Nanobody mutations against a DUF5678 domain-containing protein

The target is a DUF5678 domain-containing protein from unclassified Leptolyngbya.

Target sequence: MSVSQERLNYPSAEVLAYMEQQAEEFEKMRSQLVKTHLGQYVWFESGQVLDADKDFEALAIRVCQEDENRPLFIKKVLLQDPHLIVRTPFR

Starting nanobody, numbered sequentially along the chain: QVQLQESGGGLVQPGGSLRLSCAASGDDVKFYLAGWYRQSPGKQRELVATITKSGRIYHVYSVKGRFTISRENAKNAWYLQMNSLKPEDTGVYYCHALTEYLYLSWGQGTQVTVSS

A model of the two together, with the target as the first chain:
Amino acid sequence: MSVSQERLNYPSAEVLAYMEQQAEEFEKMRSQLVKTHLGQYVWFESGQVLDADKDFEALAIRVCQEDENRPLFIKKVLLQDPHLIVRTPFR
Amino acid sequence: QVQLQESGGGLVQPGGSLRLSCAASGDDVKFYLAGWYRQSPGKQRELVATITKSGRIYHVYSVKGRFTISRENAKNAWYLQMNSLKPEDTGVYYCHALTEYLYLSWGQGTQVTVSS
């Protein structure tokens, strides 16, 4: 069985599950991350900060140079997330 | 998932030019960045050029001044104009993009061969 994605540009269920898992792990570590990365975007995976930058596009360019065939979890480290929660599942 | 399709590869003599095109499915898809990788025989793949959402452009050092990346947002398409081609530019060129949903997509690649 195959699923056409020509008109749908949403991530697969596997990507969404990865993102949810990383978001949960990020939340467990937020208090630690704010001590070292407050105000930065972090490329985060399973408890590890792989790279960080205050400039999202600079980070994204570097991430694309090093990783290519898997979902990416990138999030800005803040004391708490913005109040408005109606947004895409990745931000 | 987004599907990407390259076109424009081929065989060209040194000093020649080629223009690569990448088309993405979905008019509503937005990208944080879009660009081109290449892989030459016996080498690791490298990011050749990218253009970000804000219009920032990156080119790998070996192609600066010879290659120009551009995009056409209304069509979800981007292009690589390759001038003054050298044998070292030979390889498979892949378009790629980082979508606003933070996943990377690649095309299947198009062969560029620069040879006498």
């Amino acid at each position: 069985m195959s699923v056409s994605q020509e008109r749908l540009n949403y991530p697969s269920a596997e990507v969404l599950a990865y993102m949810e898992q990383q978001a949960e792990e990020f939340e467990k570590m937020r208090s630690q991350l704010v001590k070292t990365h407050l105000g930065q975007y972090v490329w985060f995976e399973s408890g590890q900060v792989l790279d960080a930058d205050k400039d999202f596009e600079a980070l994204a360019i570097r991430v694309c140079q090093e990783d290519e065939n898997r979902p990416l979890f990138i999030k800005k480290v803040l004391l708490q997330d913005p109040h408005l929660i109606v947004r895409t599942p990745f931000r | 998932q987004v599907q990407l399709q390259e076109s424009g590869g081929g065989l060209v003599q040194p000093g020649g030019s080629l223009r690569l095109s990448c088309a993405a499915s979905g008019d509503d898809v937005k990208f944080y960045l879009a660009g081109w990788y290449r892989q030459s025989p016996g080498k690791q793949r490298e990011l050749v050029a990218t253009i970000t959402k804000s219009g920032r452009i990156y080119h790998v050092y070996s192609v600066k001044g010879r290659f120009t990346i551009s995009r056409e947002n209304a069509k979800n398409a981007w292009y690589l104009q390759m001038n003054s081609l050298k044998p070292e530019d030979t390889g498979v060129y892949y378009c790629h993009a980082l979508t606003e949903y933070l996943y990377l997509s690649w095309g299947q690649g198009t062969q560029v061969t620069v040879s006498s």

All structures and binding effects here are computed predictions, not laboratory measurements.

The first candidate carries Tyr32→Asn in CDR1, and the modelled interaction is about unchanged. Tyrosine rests against target Phe56 and Arg91, while asparagine reaches only Phe56. Binder Tyr103 also loses its contacts with target Asn9 and Pro11. The aromatic ring at position 32 appears dispensable.

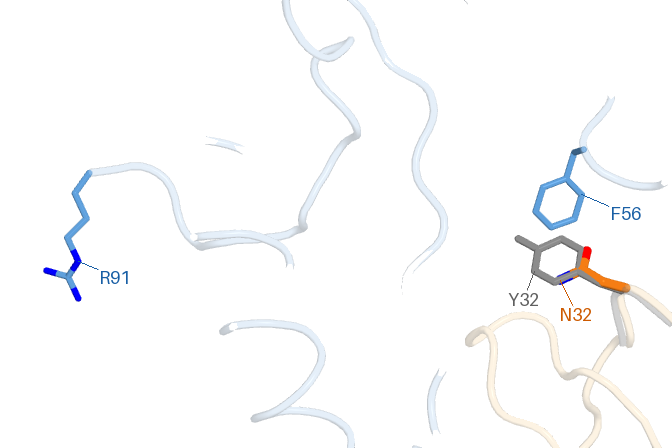
Tyr32→Asn, with the old side chain in gray, the new one in orange, and target Phe56 and Arg91 in blue. Here and below, any dashes link polar atoms that lie close in one sampled model; the text goes by what most predictions agree on, which may be fewer bonds.

Gly26→Asp + Tyr32→Met + Leu102→Ile has a neutral predicted effect. Position 26 makes no lasting contact either way, and methionine keeps target Phe56 but not Arg91. In CDR3, isoleucine retains leucine's hydrophobic partners, target Phe56 and Ile74, and adds Leu72. The binder shifts and its Tyr37 meets target Glu68, for no net gain.

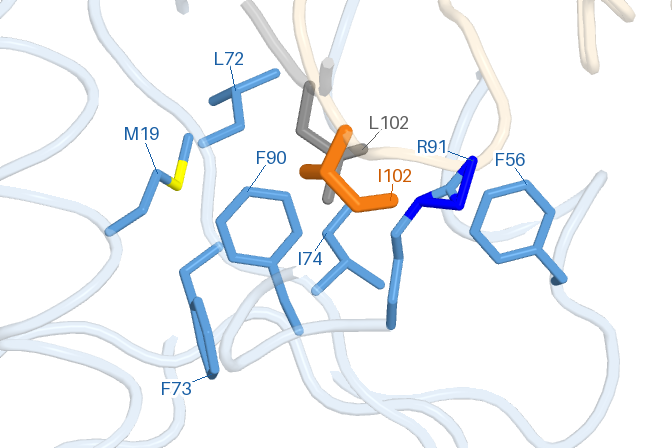
Leu102→Ile among target residues including Phe56, Leu72 and Ile74.

With Tyr32→Ile, the modelled interaction holds level. Isoleucine keeps target Phe56 and trades Arg91 for Phe90, while binder Tyr103 loses its hydrogen bond to the target Asn9 backbone. Quite different side chains seem able to fill this position.

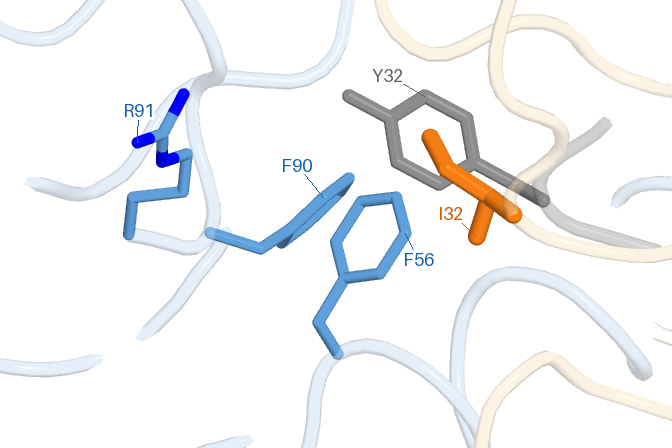
Tyr32→Ile beside target Phe56, Phe90 and Arg91.

Leu98→Tyr in CDR3 has a negative predicted effect. Leucine only grazes target Ala60, Cys64 and Leu72, and with tyrosine the binder cannot be placed reliably. A larger ring with a polar tip may fit poorly against this nonpolar patch.

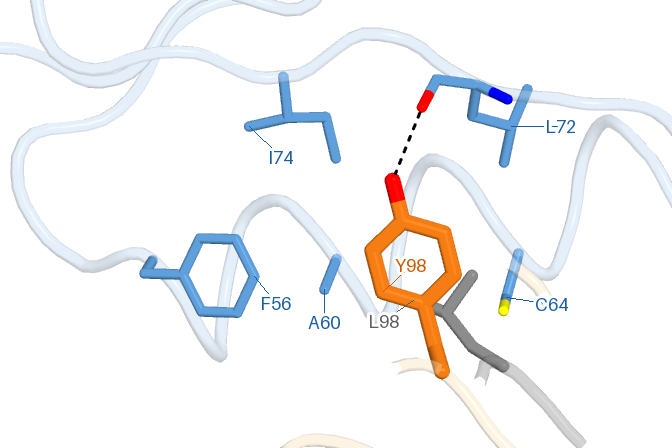
Leu98→Tyr with target Phe56, Ala60, Cys64, Leu72 and Ile74.

Arg56→Leu in CDR2 weakens the modelled interaction. The binder's arginine forms a salt bridge with target Asp55, which leucine cannot make, and the candidate has no dependable binding orientation. Positive charge probably helps anchor the loop on this acidic stretch.

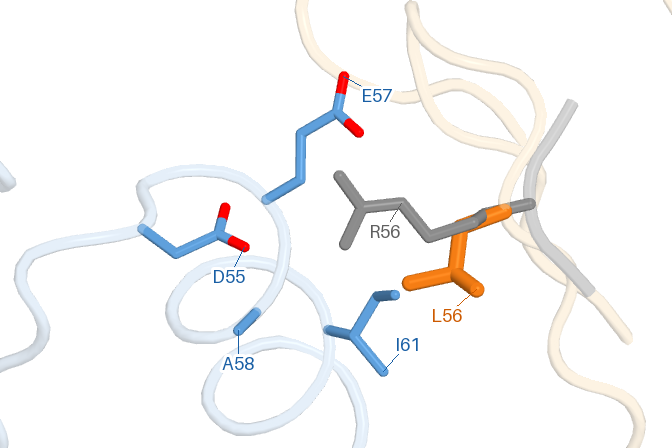
Arg56→Leu near target Asp55, Glu57, Ala58 and Ile61.

For Asp28→Gly in CDR1, the predicted effect is neutral. Neither residue touches the target consistently, so removing the charge seems to cost little in this parent sequence.

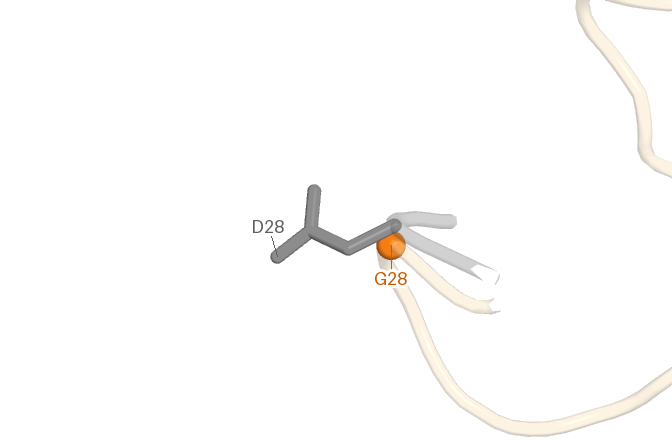
Asp28→Gly, with no target residue near enough to draw.

Lys30→Arg, also in CDR1, leaves the modelled interaction much as it was. Lysine has no stable partner, and arginine comes near the similarly charged target Arg87. Binder Tyr103 again loses its hydrogen bond to target Asn9, yet there is no clear penalty.

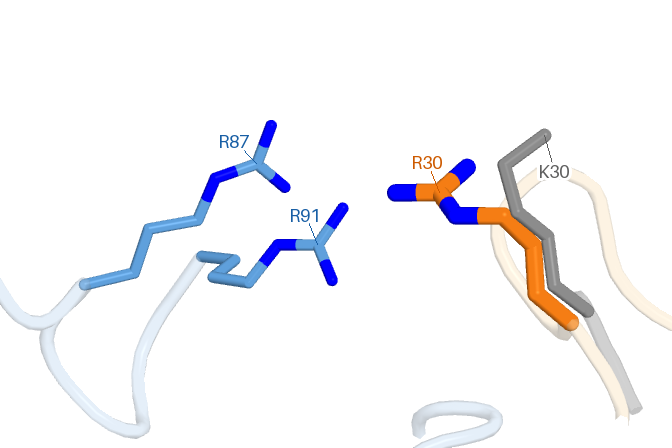
Lys30→Arg alongside target Arg87 and Arg91.

The next candidate, Leu104→Ile in CDR3, has a neutral predicted effect. Isoleucine keeps leucine's contact with target Leu72 and adds Cys64, while the bond from binder Tyr103 to target Asn9 disappears. Either aliphatic side chain appears acceptable.

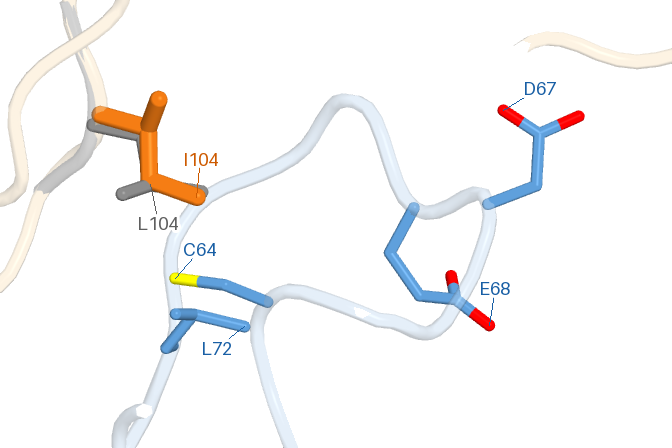
Leu104→Ile with target Cys64, Asp67, Glu68 and Leu72.

With Thr52→Arg + Arg56→Phe + Leu102→Met, the modelled interaction gets weaker. In the parent sequence, Thr52 hydrogen-bonds to target Glu57 and lies against Ile61, binder Arg56 pairs with target Asp55, and binder Leu102 touches target Phe56 and Ile74. The candidate yields no trustworthy complex. Losing the salt bridge may contribute, as with leucine at 56, but the three effects cannot be separated.

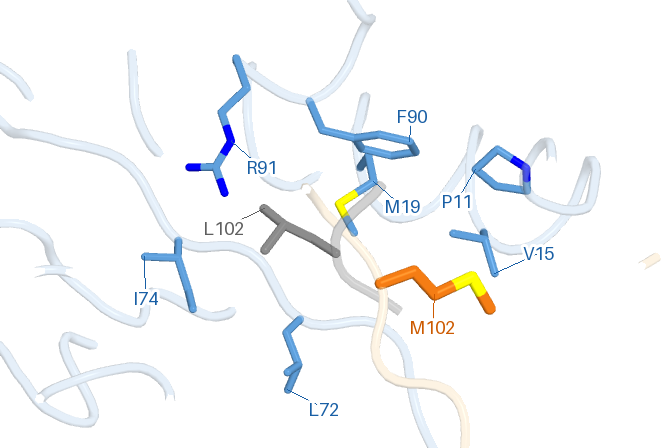
Leu102→Met among target residues including Met19, Leu72 and Ile74.

Ala34→Gln in CDR1 makes the modelled interaction stronger. Neither residue makes a persistent contact with the target, so direct contacts do not explain the gain. This candidate replaces the starting nanobody as the parent sequence.

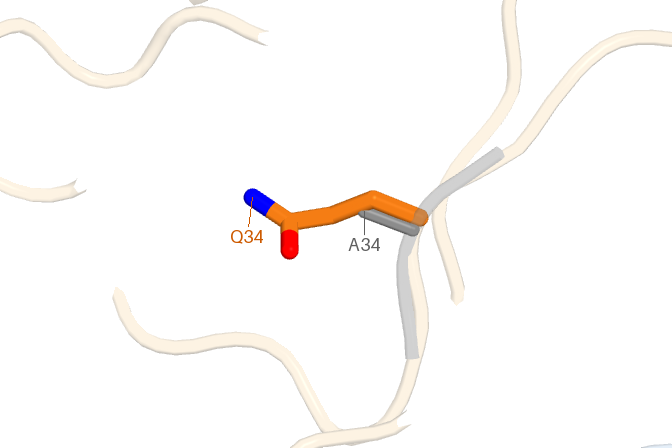
Ala34→Gln, with no target residue within drawing range.

Asp27→Phe in CDR1 has a negative predicted effect. Neither side chain engages the target steadily, but the binder moves. The backbones of its Leu4 and Lys53 gain hydrogen bonds to target Asn9 and Glu57, while its Tyr32, Leu33 and Tyr101 come away from target Phe56, Cys64 and Pro11, respectively. The lost packing may outweigh the new bonds.

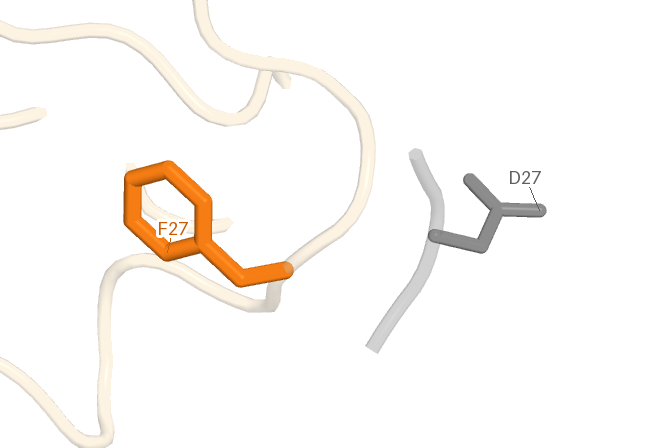
Asp27→Phe, with no target residue close enough to show.

Val29→Ile + Tyr32→Thr + Thr99→Asp makes the modelled interaction much stronger. Positions 29 and 32 keep their respective partners, target Asn9 and Phe56, and in CDR3 aspartate just brushes target Asn9 where threonine had no regular contact. Elsewhere, binder Tyr37, Leu98 and Tyr103 settle against target Gln65, Cys64 and Asn69, while binder Leu47 and Trp106 give up target Gln65 and Asn69. The benefit may come from better seating across the interface, and no single mutation can be credited. All three join Gln34 in the parent sequence.

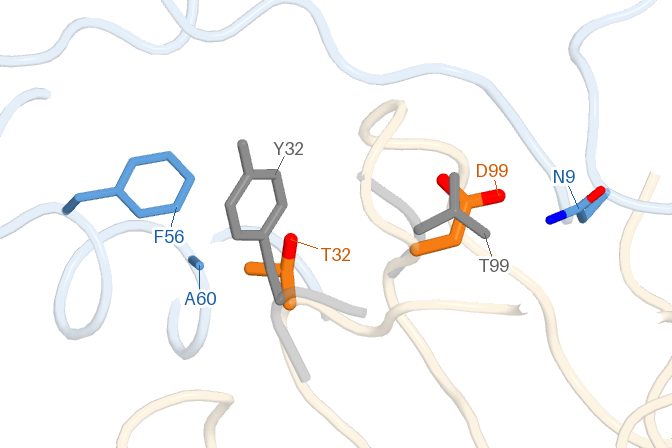
Tyr32→Thr + Thr99→Asp with target Asn9, Phe56 and Ala60.

Tyr101→Phe in CDR3 has essentially no predicted effect. Tyrosine touches target Pro11, and phenylalanine extends this to Asn9 and Tyr10. The hydroxyl seems unnecessary, but the wider contact brings no advantage, and the parent sequence keeps tyrosine.

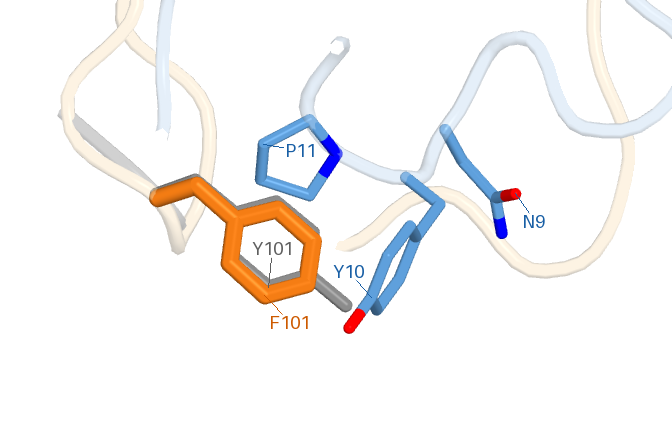
Tyr101→Phe beside target Asn9, Tyr10 and Pro11.

For Leu33→Tyr in CDR1, the predicted effect is strongly negative. Leucine sits on a target helix at Ala60, Ile61 and Cys64. Tyrosine loses target Ala60, and binder Thr50 separates from target Ile61. A new hydrogen bond from binder His96 to the target Cys64 backbone and a contact between binder Leu102 and target Met19 do not compensate. The ring is probably too bulky for a close fit on this helix.

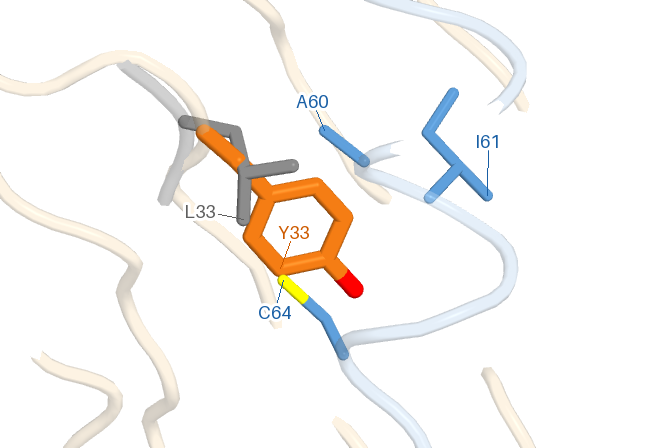
Leu33→Tyr with target Ala60, Ile61 and Cys64.

Gly26→Val + Tyr101→Phe + Leu102→Tyr gives a weaker modelled interaction. Valine reaches target Arg7 where glycine had no partner, and phenylalanine adds target Tyr10 to Pro11. Tyrosine adds target Phe56 while keeping Ile74 and a backbone hydrogen bond to Leu72. These added contacts do not explain the loss. Phe101 alone is neutral, which suggests that the other mutations, or the combination, are responsible.

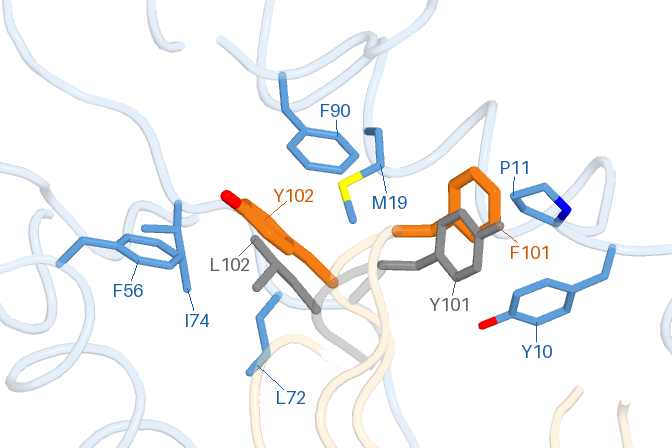
Tyr101→Phe + Leu102→Tyr among target residues including Tyr10, Pro11, Phe56 and Ile74.

With Thr52→Ser + His96→Thr + Leu102→Ala, the modelled interaction gets far weaker. In the parent sequence, these positions touch target Glu57 and Ile61, target Cys64, and target Leu72 and Ile74, respectively. All three side chains shrink, and no reliable binding arrangement emerges. Lost packing at several sites is a plausible cause.

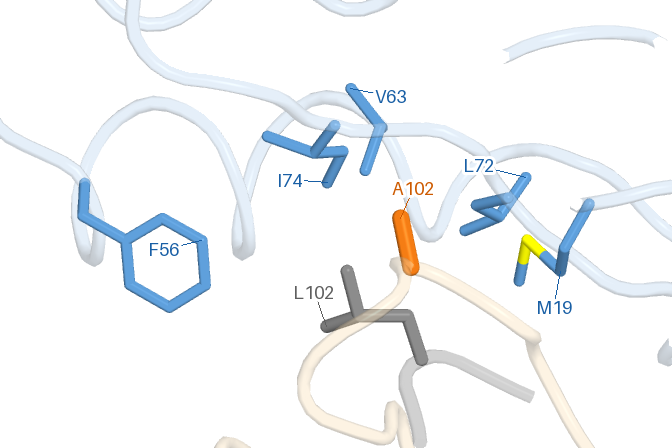
Leu102→Ala with target Met19, Phe56, Val63, Leu72 and Ile74.

The predicted effect of Leu104→His is negative. Leucine nestles against target Cys64, Glu66 and Leu72, and its backbone pairs with that of target Arg70. Histidine instead hydrogen-bonds to the target Glu68 backbone and touches Asn69. The binder shifts, gaining some helix contacts but losing others, including a salt bridge from its Arg56 to target Glu57. Since isoleucine is tolerated in an earlier parent sequence, this site appears to prefer an aliphatic side chain to a polar ring.

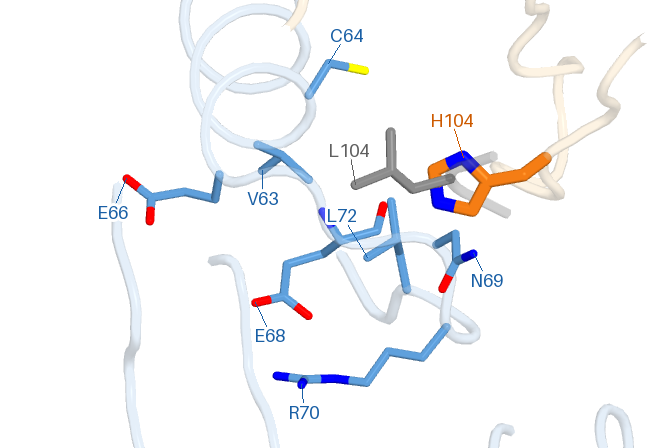
Leu104→His among target residues including Cys64, Glu68, Asn69 and Leu72.

Gly26→Trp in CDR1 has a positive predicted effect. Glycine has no lasting contact, whereas tryptophan lies against target Glu6, Arg7 and Tyr10. Binder Ile29 now touches target Tyr10, binder Asp99 hydrogen-bonds to it, and the binder Gln1 backbone bonds to target Glu6. The broad indole ring may help hold the target's N-terminal segment against these neighbors. The mutation is kept.

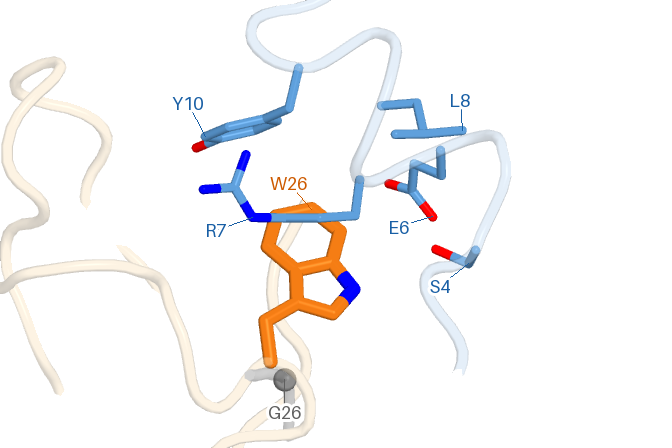
Gly26→Trp with target Ser4, Glu6, Arg7, Leu8 and Tyr10.

The best design carries Gly26→Trp + Val29→Ile + Tyr32→Thr + Ala34→Gln + Thr99→Asp. Its modelled interaction is much stronger than that of the starting nanobody, and its interface is predicted with confidence.

Final sequence: QVQLQESGGGLVQPGGSLRLSCAASWDDIKFTLQGWYRQSPGKQRELVATITKSGRIYHVYSVKGRFTISRENAKNAWYLQMNSLKPEDTGVYYCHALDEYLYLSWGQGTQVTVSS

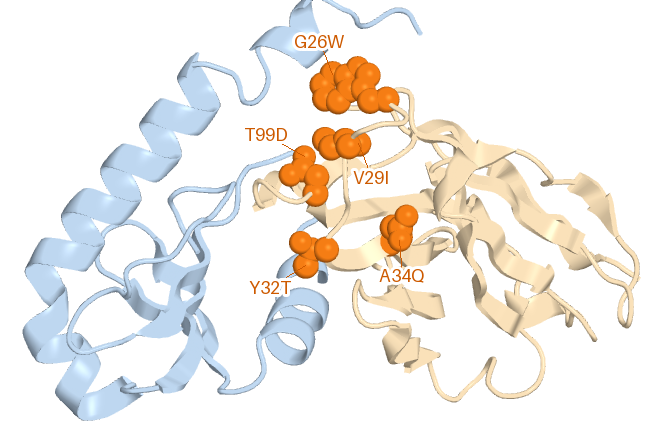
The whole final complex, with the target in pale blue, the binder in pale orange, and side chains that differ from the start as orange spheres.

The predictions favor a binder that covers the target helix from Phe56 to Gln65 with moderately sized side chains, notably leucines at binder positions 33 and 98. Position 32 is permissive. At the helix's acidic end, they favor a positive residue at binder position 56 to pair with target Asp55 and Glu57, alongside hydrogen bonds from binder Thr52 and Ser54.

Along the following target loop, they favor aliphatic residues at binder positions 102 and 104, whose backbones pair with target Leu72 and Arg70, with binder Tyr103 and Trp106 adding aromatic packing. Around target Tyr10, they favor tryptophan at binder position 26, supported by Ile29, Asp99 and an aromatic ring at 101. Binder Gln34 is also preferred, for no evident contact reason.

The predictions argue against tyrosine at binder position 33 or 98, loss of the charge at 56, histidine at 104, phenylalanine at 27, and shrinking 52, 96 and 102 together. Extra contacts alone do not ensure a stronger modelled interaction, especially when they come at the expense of packing on the helix.